# Side-chain swaps in a minibinder against D-ribose pyranase

The binder covered a surface of a Paenibacillaceae D-ribose pyranase built from helices and adjoining loops, with nonpolar and charged side chains close together. The binder had 72 residues and lay against this surface with two helices. All structures were modelled, and every statement about binding is a prediction drawn from those models, with nothing measured.

Target sequence (possibly one domain of the protein): MKRTGILHKELGACLAGIGHYDQLTLVSCLYGIPKEATVIDLALVRGMPKMKAVLEAIHNEIHIEKLTIASEMKIHHEELYRYIDEIFTDTSIEAVPNDSLKQTAALSKCFIRTGENVIFSNIIIQAGYSV

Starting binder: GFDFSYYFYLFLELAQRYRRLQERLEEGPNEEDREELETLQAELEQIAAQIEQAAERRAARYRERRRSRRGG

Backbone model:
């Protein structure tokens, strides 16, 4: 793929630097990201890109060993919940209360902000090694 | 098939241009910049739709594979 811009380079550097046991968090535009955190801001226009698209892009780039999602997602963002359940059949999926998710997300190597505007849509990704 | 990665990163490139145009328009009106912003908005919406459709096609393929494994 031909490199096309600085945001592509920043996202690529983040994903290439993720090792086993490292985590990154995809967040909605509503999320309060920690002040000192590394942020890749993809939120261009309200609603774009959506969480599903960003998750798919990352899934194409790295091996995902575990996803952590809010237990509230099943009710409050049923479409995203179903997508995750359908795609990640060989992945460990943990659902935790949103407050617990926020505490764990604070440990992330980087945050990727999406244009997603639905509450309880944030996703913690733990990478596995590629063979 | 559909080159998801190509269109995803094209989306990001156009998104950065869109944001830069918005910043310029905040500094002062410019008709050419406003017209380009509207064009980019339409292009971004089309590419985003294609990306979403590709993600749904992948989900559909996973559903098909699961039925085949469980089917008897």
């Amino acid at each position: 793929m031909k490199r096309t811009g600085i945001l592509h380079k920043e996202l690529g550097a983040c994903l290439a630097g993720i090792g086993h046991y490292d985590q990154l968090t995809l967040v909605s535009c509503l999320y309060g990201i920690p002040k000192e955190a590394t942020v890749i801001d993809l939120a261009l226009v309200r609603g774009m890109p959506k969480m599903k698209a960003v998750l798919e892009a990352i899934h194409n780039e790295i091996h995902i060993e575990k996803l952590t999602i809010a237990s509230e997602m099943k009710i409050h963002h049923e479409e995203l919940y179903r997508y995750i359940d359908e795609i990640f059949t060989d992945t460990s999926i943990e659902a935790v209360p949103n407050d617990s998710l926020k505490q764990t997300a604070a440990l992330s190597k980087c945050f990727i902000r999406t244009g997603e505007n639905v509450i309880f849509s944030n996703i913690i990704i733990q990478a596995g090694y590629s063979v | 098939g559909f080159d998801f990665s190509y269109y995803f990163y094209l989306f990001l490139e156009l998104a950065q241009r869109y944001r830069r145009l918005q910043e310029r328009l905040e500094e002062g009106p410019n008709e050419e910049d406003r017209e380009e912003l509207e064009t980019l908005q339409a292009e971004l919406e089309q590419i985003a739709a294609q990306i979403e459709q590709a993600a749904e096609r992948r989900a559909a393929r996973y559903r098909e594979r699961r039925r085949s494994r469980r089917g008897g």

Each trial made several swaps in the parent, the best binder up to that point, and was compared with it.

## The ends of the interface and the target's N-terminal segment

In trial 1, p.Phe4Tyr + p.Arg19Phe + p.Arg66His came out far behind in the prediction. In the parent, binder Phe4 lay against target Ala53, Glu56 and Ala57, while binder Arg19 and Arg66 touched target Leu44 and Thr89, respectively. The variant could not be placed reliably on the target, so its new contacts were unknown.

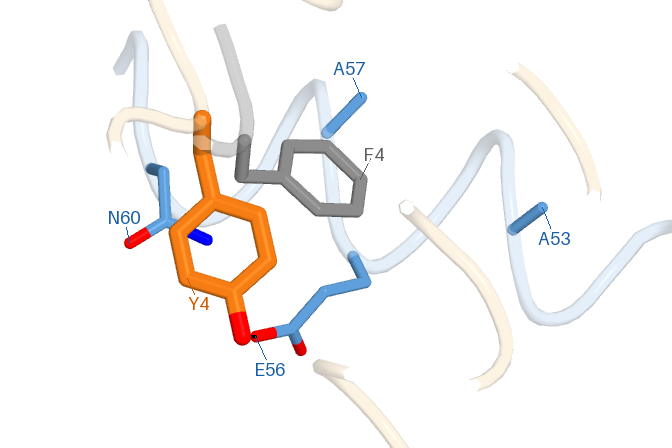
The p.Phe4Tyr swap near target Ala53, Glu56, Ala57 and Asn60, with the old side chain gray, the new one orange and target residues blue. Only one of the repeated predictions is pictured each time, with dashes for its possible hydrogen bonds; a bond that most other predictions lack is treated as absent in the text.

Trial 2, p.Gln16Met + p.Arg58Met, gave a large predicted loss. Binder Gln16 had rested on target Leu7. Binder Arg58 had formed a salt bridge with target Glu56, hydrogen-bonded to Asn60 and touched Ile87. Methionine could supply neither polar interaction, but without a dependable model the cause stayed open.

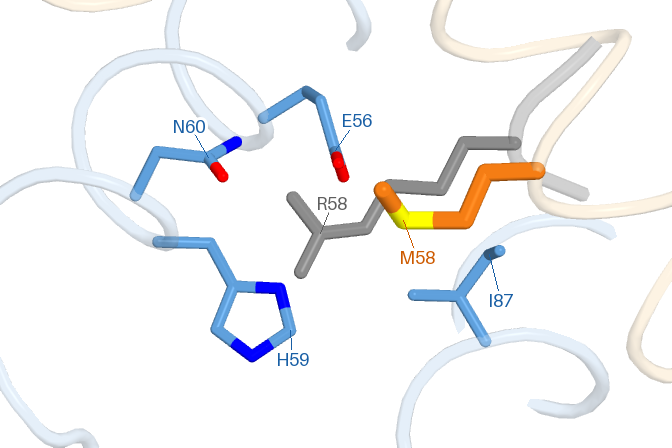
The p.Arg58Met swap beside target Glu56, His59, Asn60 and Ile87.

The swaps of trial 3, p.Leu12Ile + p.Gln16Arg + p.Leu44Arg, were predicted to be severely damaging. Binder Leu12 had contacted target Leu42, and binder Leu44 had only grazed target Met48. The arginines put positive charge near nonpolar target residues, a possible mismatch, although no clear binding position emerged to confirm it.

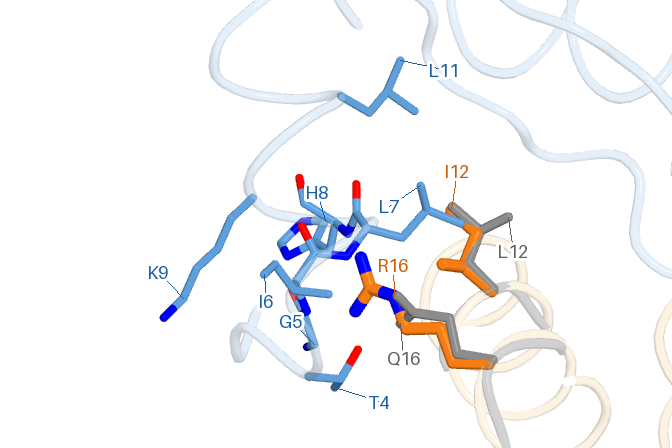
The p.Gln16Arg and p.Leu12Ile swaps near target Leu7, His8 and Leu11, with the variant laid onto the parent's pose.

Trial 4, p.Tyr9Ser + p.Gln16Ser, produced a much poorer predicted binder. Both swaps shortened side chains facing the target's N-terminal segment, where binder Tyr9 had covered target His8 and Leu11. The modelled complex was too uncertain to separate their effects.

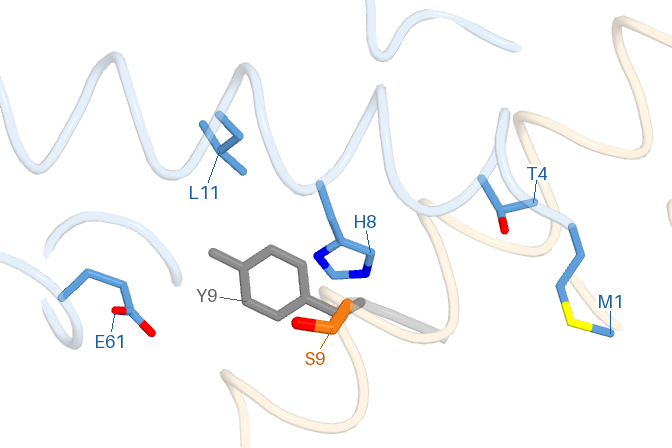
The p.Tyr9Ser swap near target Thr4, His8, Leu11 and Glu61.

## The target helix around Glu56

With p.Glu13Trp + p.Arg58Phe, trial 5 fell far behind in the prediction. Binder Glu13 had merely brushed target Thr4. Phenylalanine at binder position 58 replaced the partner of target Glu56 with a ring unable to form a salt bridge or a conventional hydrogen bond. This may have mattered, but the variant's placement was unresolved.

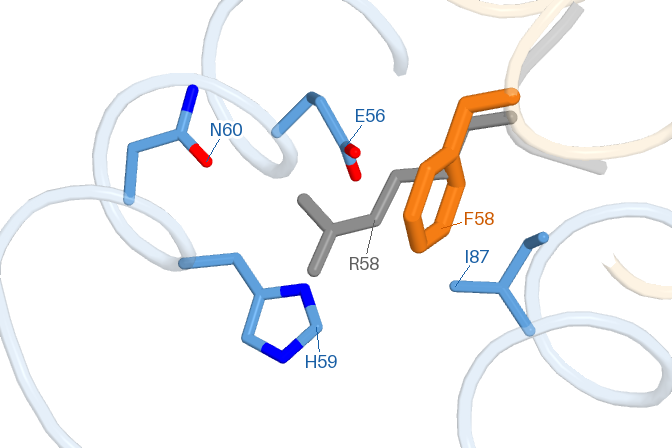
The p.Arg58Phe swap beside target Glu56, His59, Asn60 and Ile87.

Trial 6 combined p.Phe4Trp + p.Tyr18Trp + p.Tyr62Glu, for a large predicted loss. The tryptophans enlarged rings that had rested on the target's Glu56 helix and on target Val45, while the glutamate put a charge where tyrosine had covered target Ile87. Crowding or a poorly accommodated charge was plausible, though no trustworthy complex was obtained.

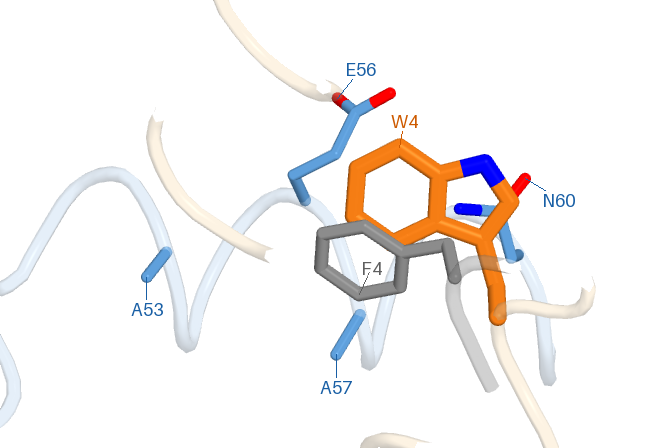
The p.Phe4Trp swap near target Ala53, Glu56, Ala57 and Asn60.

## Around target Leu42

In trial 7, p.Ala15Arg + p.Glu52Asp + p.Ala55Gly was predicted to be highly damaging. Binder Ala15 had touched target Leu44, binder Glu52 had paired with target Lys52, and binder Ala55 had sat against target Lys52 and Tyr83. The swaps added charge beside a leucine, shortened an acid and put glycine in a helix. Any could have contributed to the absence of a settled pose.

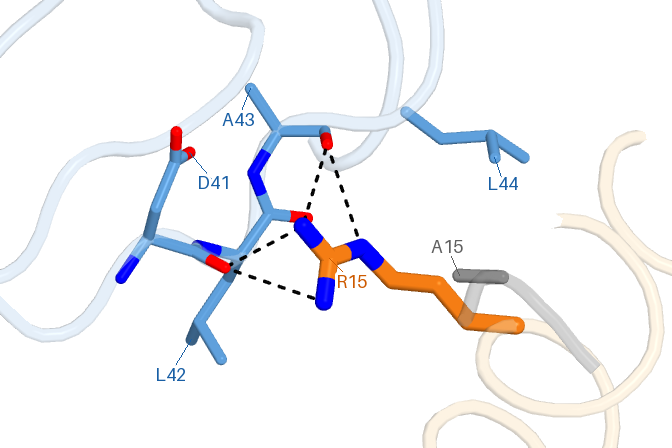
The p.Ala15Arg swap beside target Asp41, Leu42, Ala43 and Leu44.

Trial 8, p.Leu12Ile + p.Ala48Ile + p.Arg63Gln, also gave a far poorer predicted binder. It put β-branched side chains, which suit helices less well, where the parent had met target Leu42 and Met48. It also removed the charge that paired binder Arg63 with target Glu86. The model was again inconclusive, and the starting binder remained the parent.

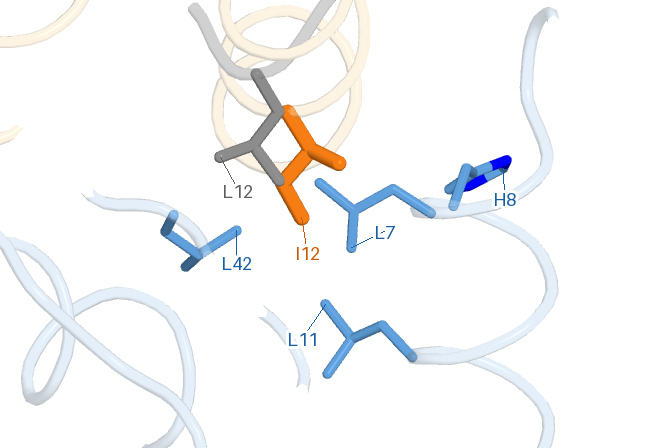
The p.Leu12Ile swap near target Leu7, His8, Leu11 and Leu42.

In trial 9, p.Ala15Leu + p.Glu35Arg came out ahead in the prediction and became the parent. Where binder Ala15 had touched target Leu44, leucine reached target Leu7 and Leu42. Binder position 35 had no lasting target contact before or after, so added nonpolar packing at position 15 was the likelier explanation, though it was not tested alone. Neighboring contacts shifted too: binder Ser5 gained a hydrogen bond to target Glu61, and binder Phe8 exchanged target Val54 for Leu11.

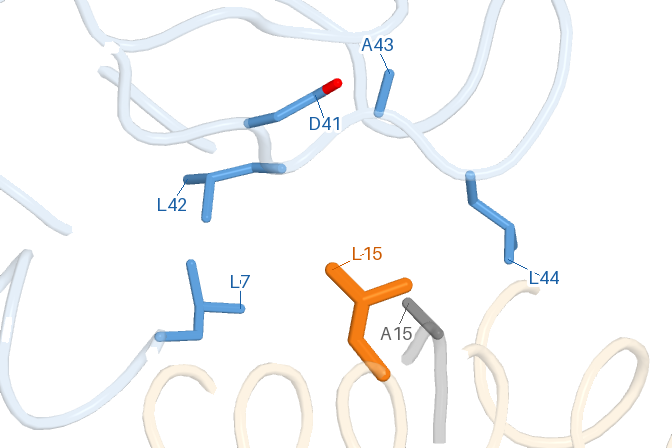
The p.Ala15Leu swap among target Leu7, Asp41, Leu42, Ala43 and Leu44.

## From target Asp41 to the helical face

Trial 10, p.Arg19Gln + p.Gln41Lys + p.Ala59Ile, gave a predicted loss and was set aside. In the new parent, binder Arg19 had formed a salt bridge with target Asp41 and hydrogen bonds to the backbone of Asp41 and Ala43. Glutamine kept only the Asp41 backbone bond. Binder position 41 skimmed target Leu44 and Val45 with either residue, while binder Ile59 added target Lys52 to the existing Tyr83 and Ile87 contacts. Elsewhere, binder Phe8 lost target Leu42 and Ile58. These mixed changes did not identify a cause.

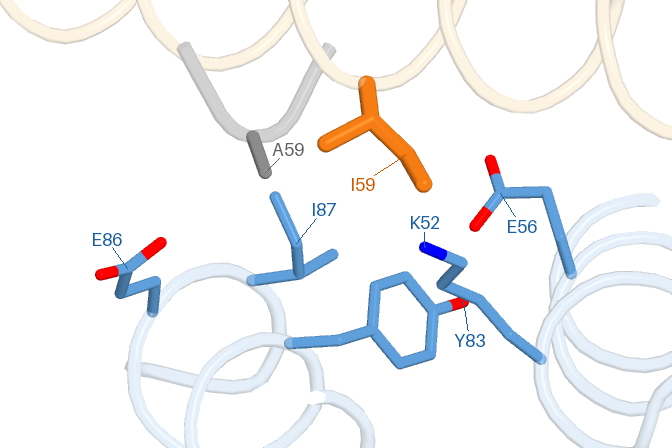
The p.Ala59Ile swap near target Lys52, Glu56, Tyr83, Glu86 and Ile87.

The combination in trial 11, p.Gly1Ser + p.Arg19Gln + p.Glu45Lys, was predicted to be advantageous and was carried forward. Binder Gln19 again kept only the bond to the target Asp41 backbone, suggesting that the salt bridge was dispensable. Binder position 1 made no stable contact with either residue. Binder Lys45 settled against target Val45 and Met48, which glutamate had only grazed, so the hydrocarbon stem of lysine may have helped.

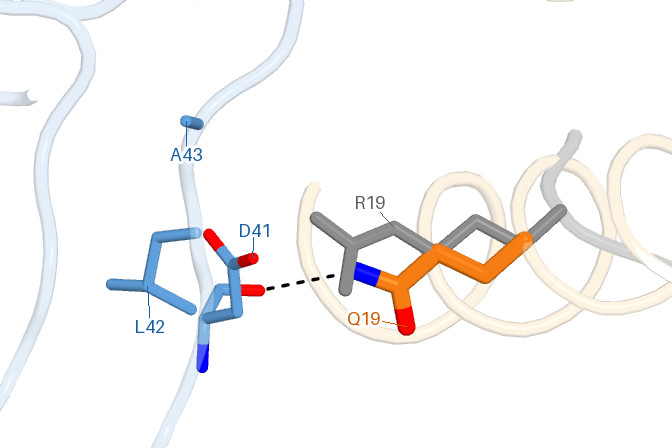
The p.Arg19Gln swap beside target Asp41, Leu42 and Ala43.

Trial 12, p.Ile51Phe + p.Arg58Ser + p.Ala59Ile, yielded a better predicted binder and the next parent. Binder Ile51 had touched only target Ala53, whereas phenylalanine spread across Pro49, Ala53, Val54 and Ala57, a nonpolar patch suited to a broad ring. Binder Ser58 gave up the salt bridge to target Glu56 and the Ile87 contact, but hydrogen-bonded to Glu56. Binder Ile59 extended alanine's contacts with target Tyr83 and Ile87 to include Lys52 and Glu56. Broader packing probably outweighed the lost charge pair, although no swap was isolated. Because p.Arg19Gln and p.Ala59Ile had now each featured in a predicted gain, the loss in trial 10 may have reflected p.Gln41Lys or that particular combination.

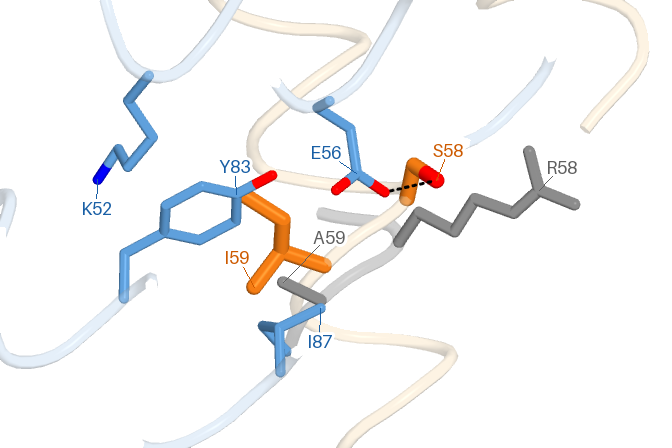
The p.Ala59Ile and p.Arg58Ser swaps near target Lys52, Glu56, Tyr83 and Ile87, with the old binder laid onto the new pose.

Trial 13 introduced p.Phe4Leu + p.Tyr9Ser + p.Tyr62Thr, a predicted gain that was retained. Binder Leu4 kept phenylalanine's contacts with target Glu56 and Ala57 and added Asn60. Binder Ser9 touched target Arg3, giving up tyrosine's contact with His8 and its hydrogen bond to Glu61, while binder Thr62 stayed on target Ile87. Binder Ser5 regained its bond to target Glu61, the backbone of binder Ser1 bonded to target Asn60, and binder Phe8 returned to target Leu42. Removing the rings may have let the helices seat better. Since p.Tyr9Ser had also been part of trial 4, its effect apparently depended on the surrounding sequence, or was not the cause of that loss.

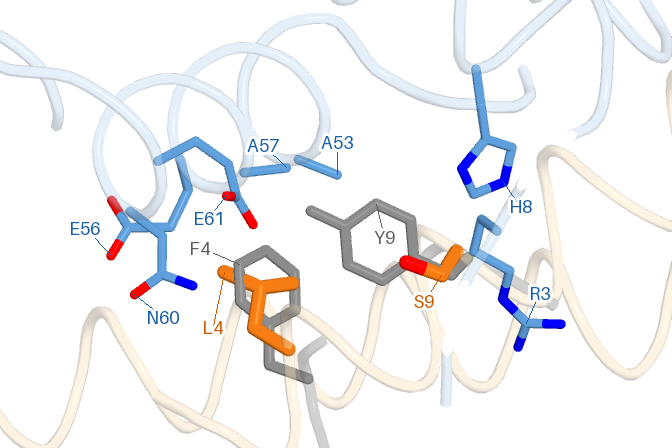
The p.Phe4Leu and p.Tyr9Ser swaps near target Arg3, His8, Glu56, Ala57, Asn60 and Glu61.

## The rim near target Thr89 and Leu44

In trial 14, p.Ser5Ala + p.Leu14Ala + p.Arg66Leu was predicted to be tolerated without improvement, and the parent was kept. Binder Ala5 lost serine's hydrogen bonds to target Asn60 and Glu61. Binder Leu66 only brushed the region where arginine had bonded to target Thr89 and the backbone of Glu86 and Ile87. Binder position 14 had no persistent contact either way. The lost bonds seemed to contribute little, perhaps because water competes for polar groups at an interface's edge.

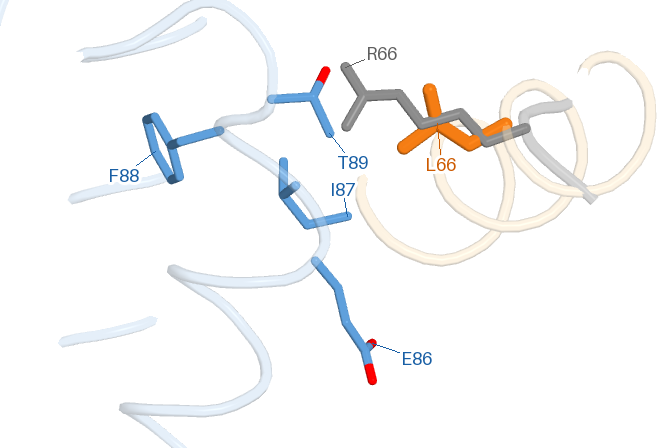
The p.Arg66Leu swap beside target Glu86, Ile87, Phe88 and Thr89.

Trial 15, p.Leu44Ala + p.Arg57Ala, came out level with the parent in the prediction and was not adopted. Alanine at binder position 44 still touched target Leu44, which binder Phe11 and Leu15 now also reached, possibly compensating for the smaller side chain. Binder position 57 stayed clear of the target.

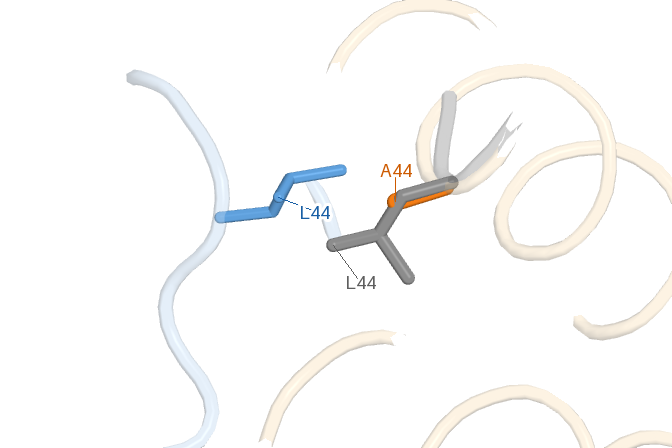
The p.Leu44Ala swap in the binder, opposite target Leu44.

In trial 16, p.Ser5Ala + p.Arg66Leu left predicted binding about unchanged, so the parent stood. The same hydrogen bonds disappeared as in trial 14, this time with binder Leu14 intact. It was therefore unlikely that p.Leu14Ala had been masking a penalty.

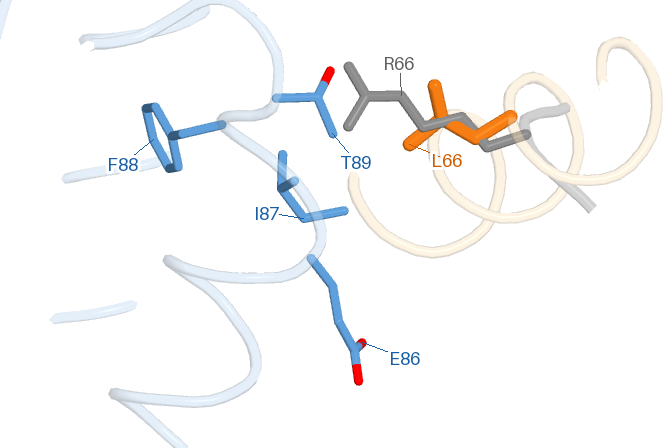
The p.Arg66Leu swap near target Glu86, Ile87, Phe88 and Thr89.

Trial 17, p.Gln16Gly + p.Ala42Gln + p.Arg66Leu, was neutral in the prediction and was not carried forward. Binder Gln16 had lain along target Gly5, Ile6 and Leu7 and bonded to the backbone of the latter two, whereas glycine hardly reached Leu7. Binder position 42 remained out of contact, and Leu66 again lacked arginine's bonds. The contacts did not explain why so much could be removed, but the result argued against blaming the earlier losses simply on the removal of Gln16.

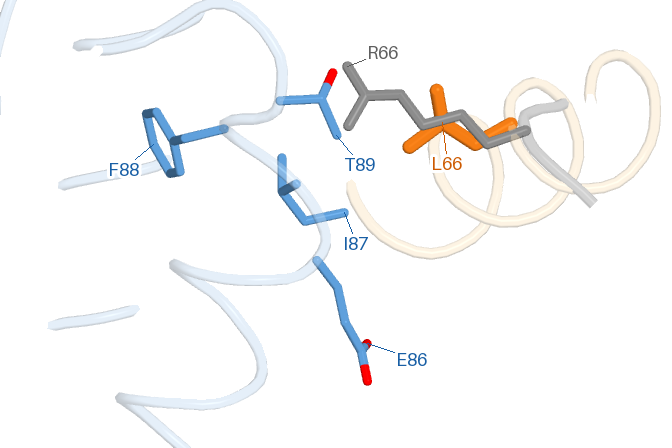
The p.Arg66Leu swap alongside target Glu86, Ile87, Phe88 and Thr89.

## The resulting interface

The best design was that of trial 13, which accumulated the swaps of trials 9, 11, 12 and 13. It was a far better predicted binder than the starting design, and its interface was modelled with confidence.

Final binder: SFDLSYYFSLFLELLQRYQRLQERLEEGPNEEDRRELETLQAELKQIAAQFEQAAERSIARTRERRRSRRGG

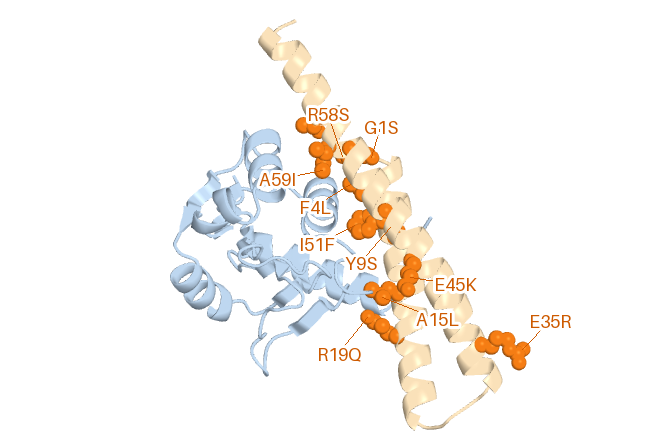
The whole final complex, with the target pale blue, the binder pale orange and side chains that differ from the start shown as orange spheres.

## What the predictions favored on this target

The predictions favored nonpolar side chains along the middle of both helices. Binder Phe8, Phe11, Leu12 and Leu15 together covered target Leu7, Leu11 and Leu42. A ring at binder position 51 spanned the target patch of Pro49, Ala53, Val54 and Ala57, and isoleucine at position 59 met target Tyr83 and Ile87. Lysine suited binder position 45, against target Val45.

Toward the edges, the favored designs had smaller side chains: leucine at binder position 4, serine at 9, threonine at 62, and a serine at 58 that could still hydrogen-bond to target Glu56. Salt bridges from binder positions 19 and 58 were not required, nor were the side-chain hydrogen bonds from 5, 16 and 66. Those from binder Glu56 and Arg63 to target Lys52 and Glu86 remained, but their value was never isolated.

The predictions argued for caution with larger rings at binder positions 4 and 18, arginine at 15 or 44, isoleucine at 12 or 48, purely nonpolar residues at 58, and glycine at 55. Each appeared only alongside other swaps in the starting design, so these warnings applied to combinations more firmly than to single residues.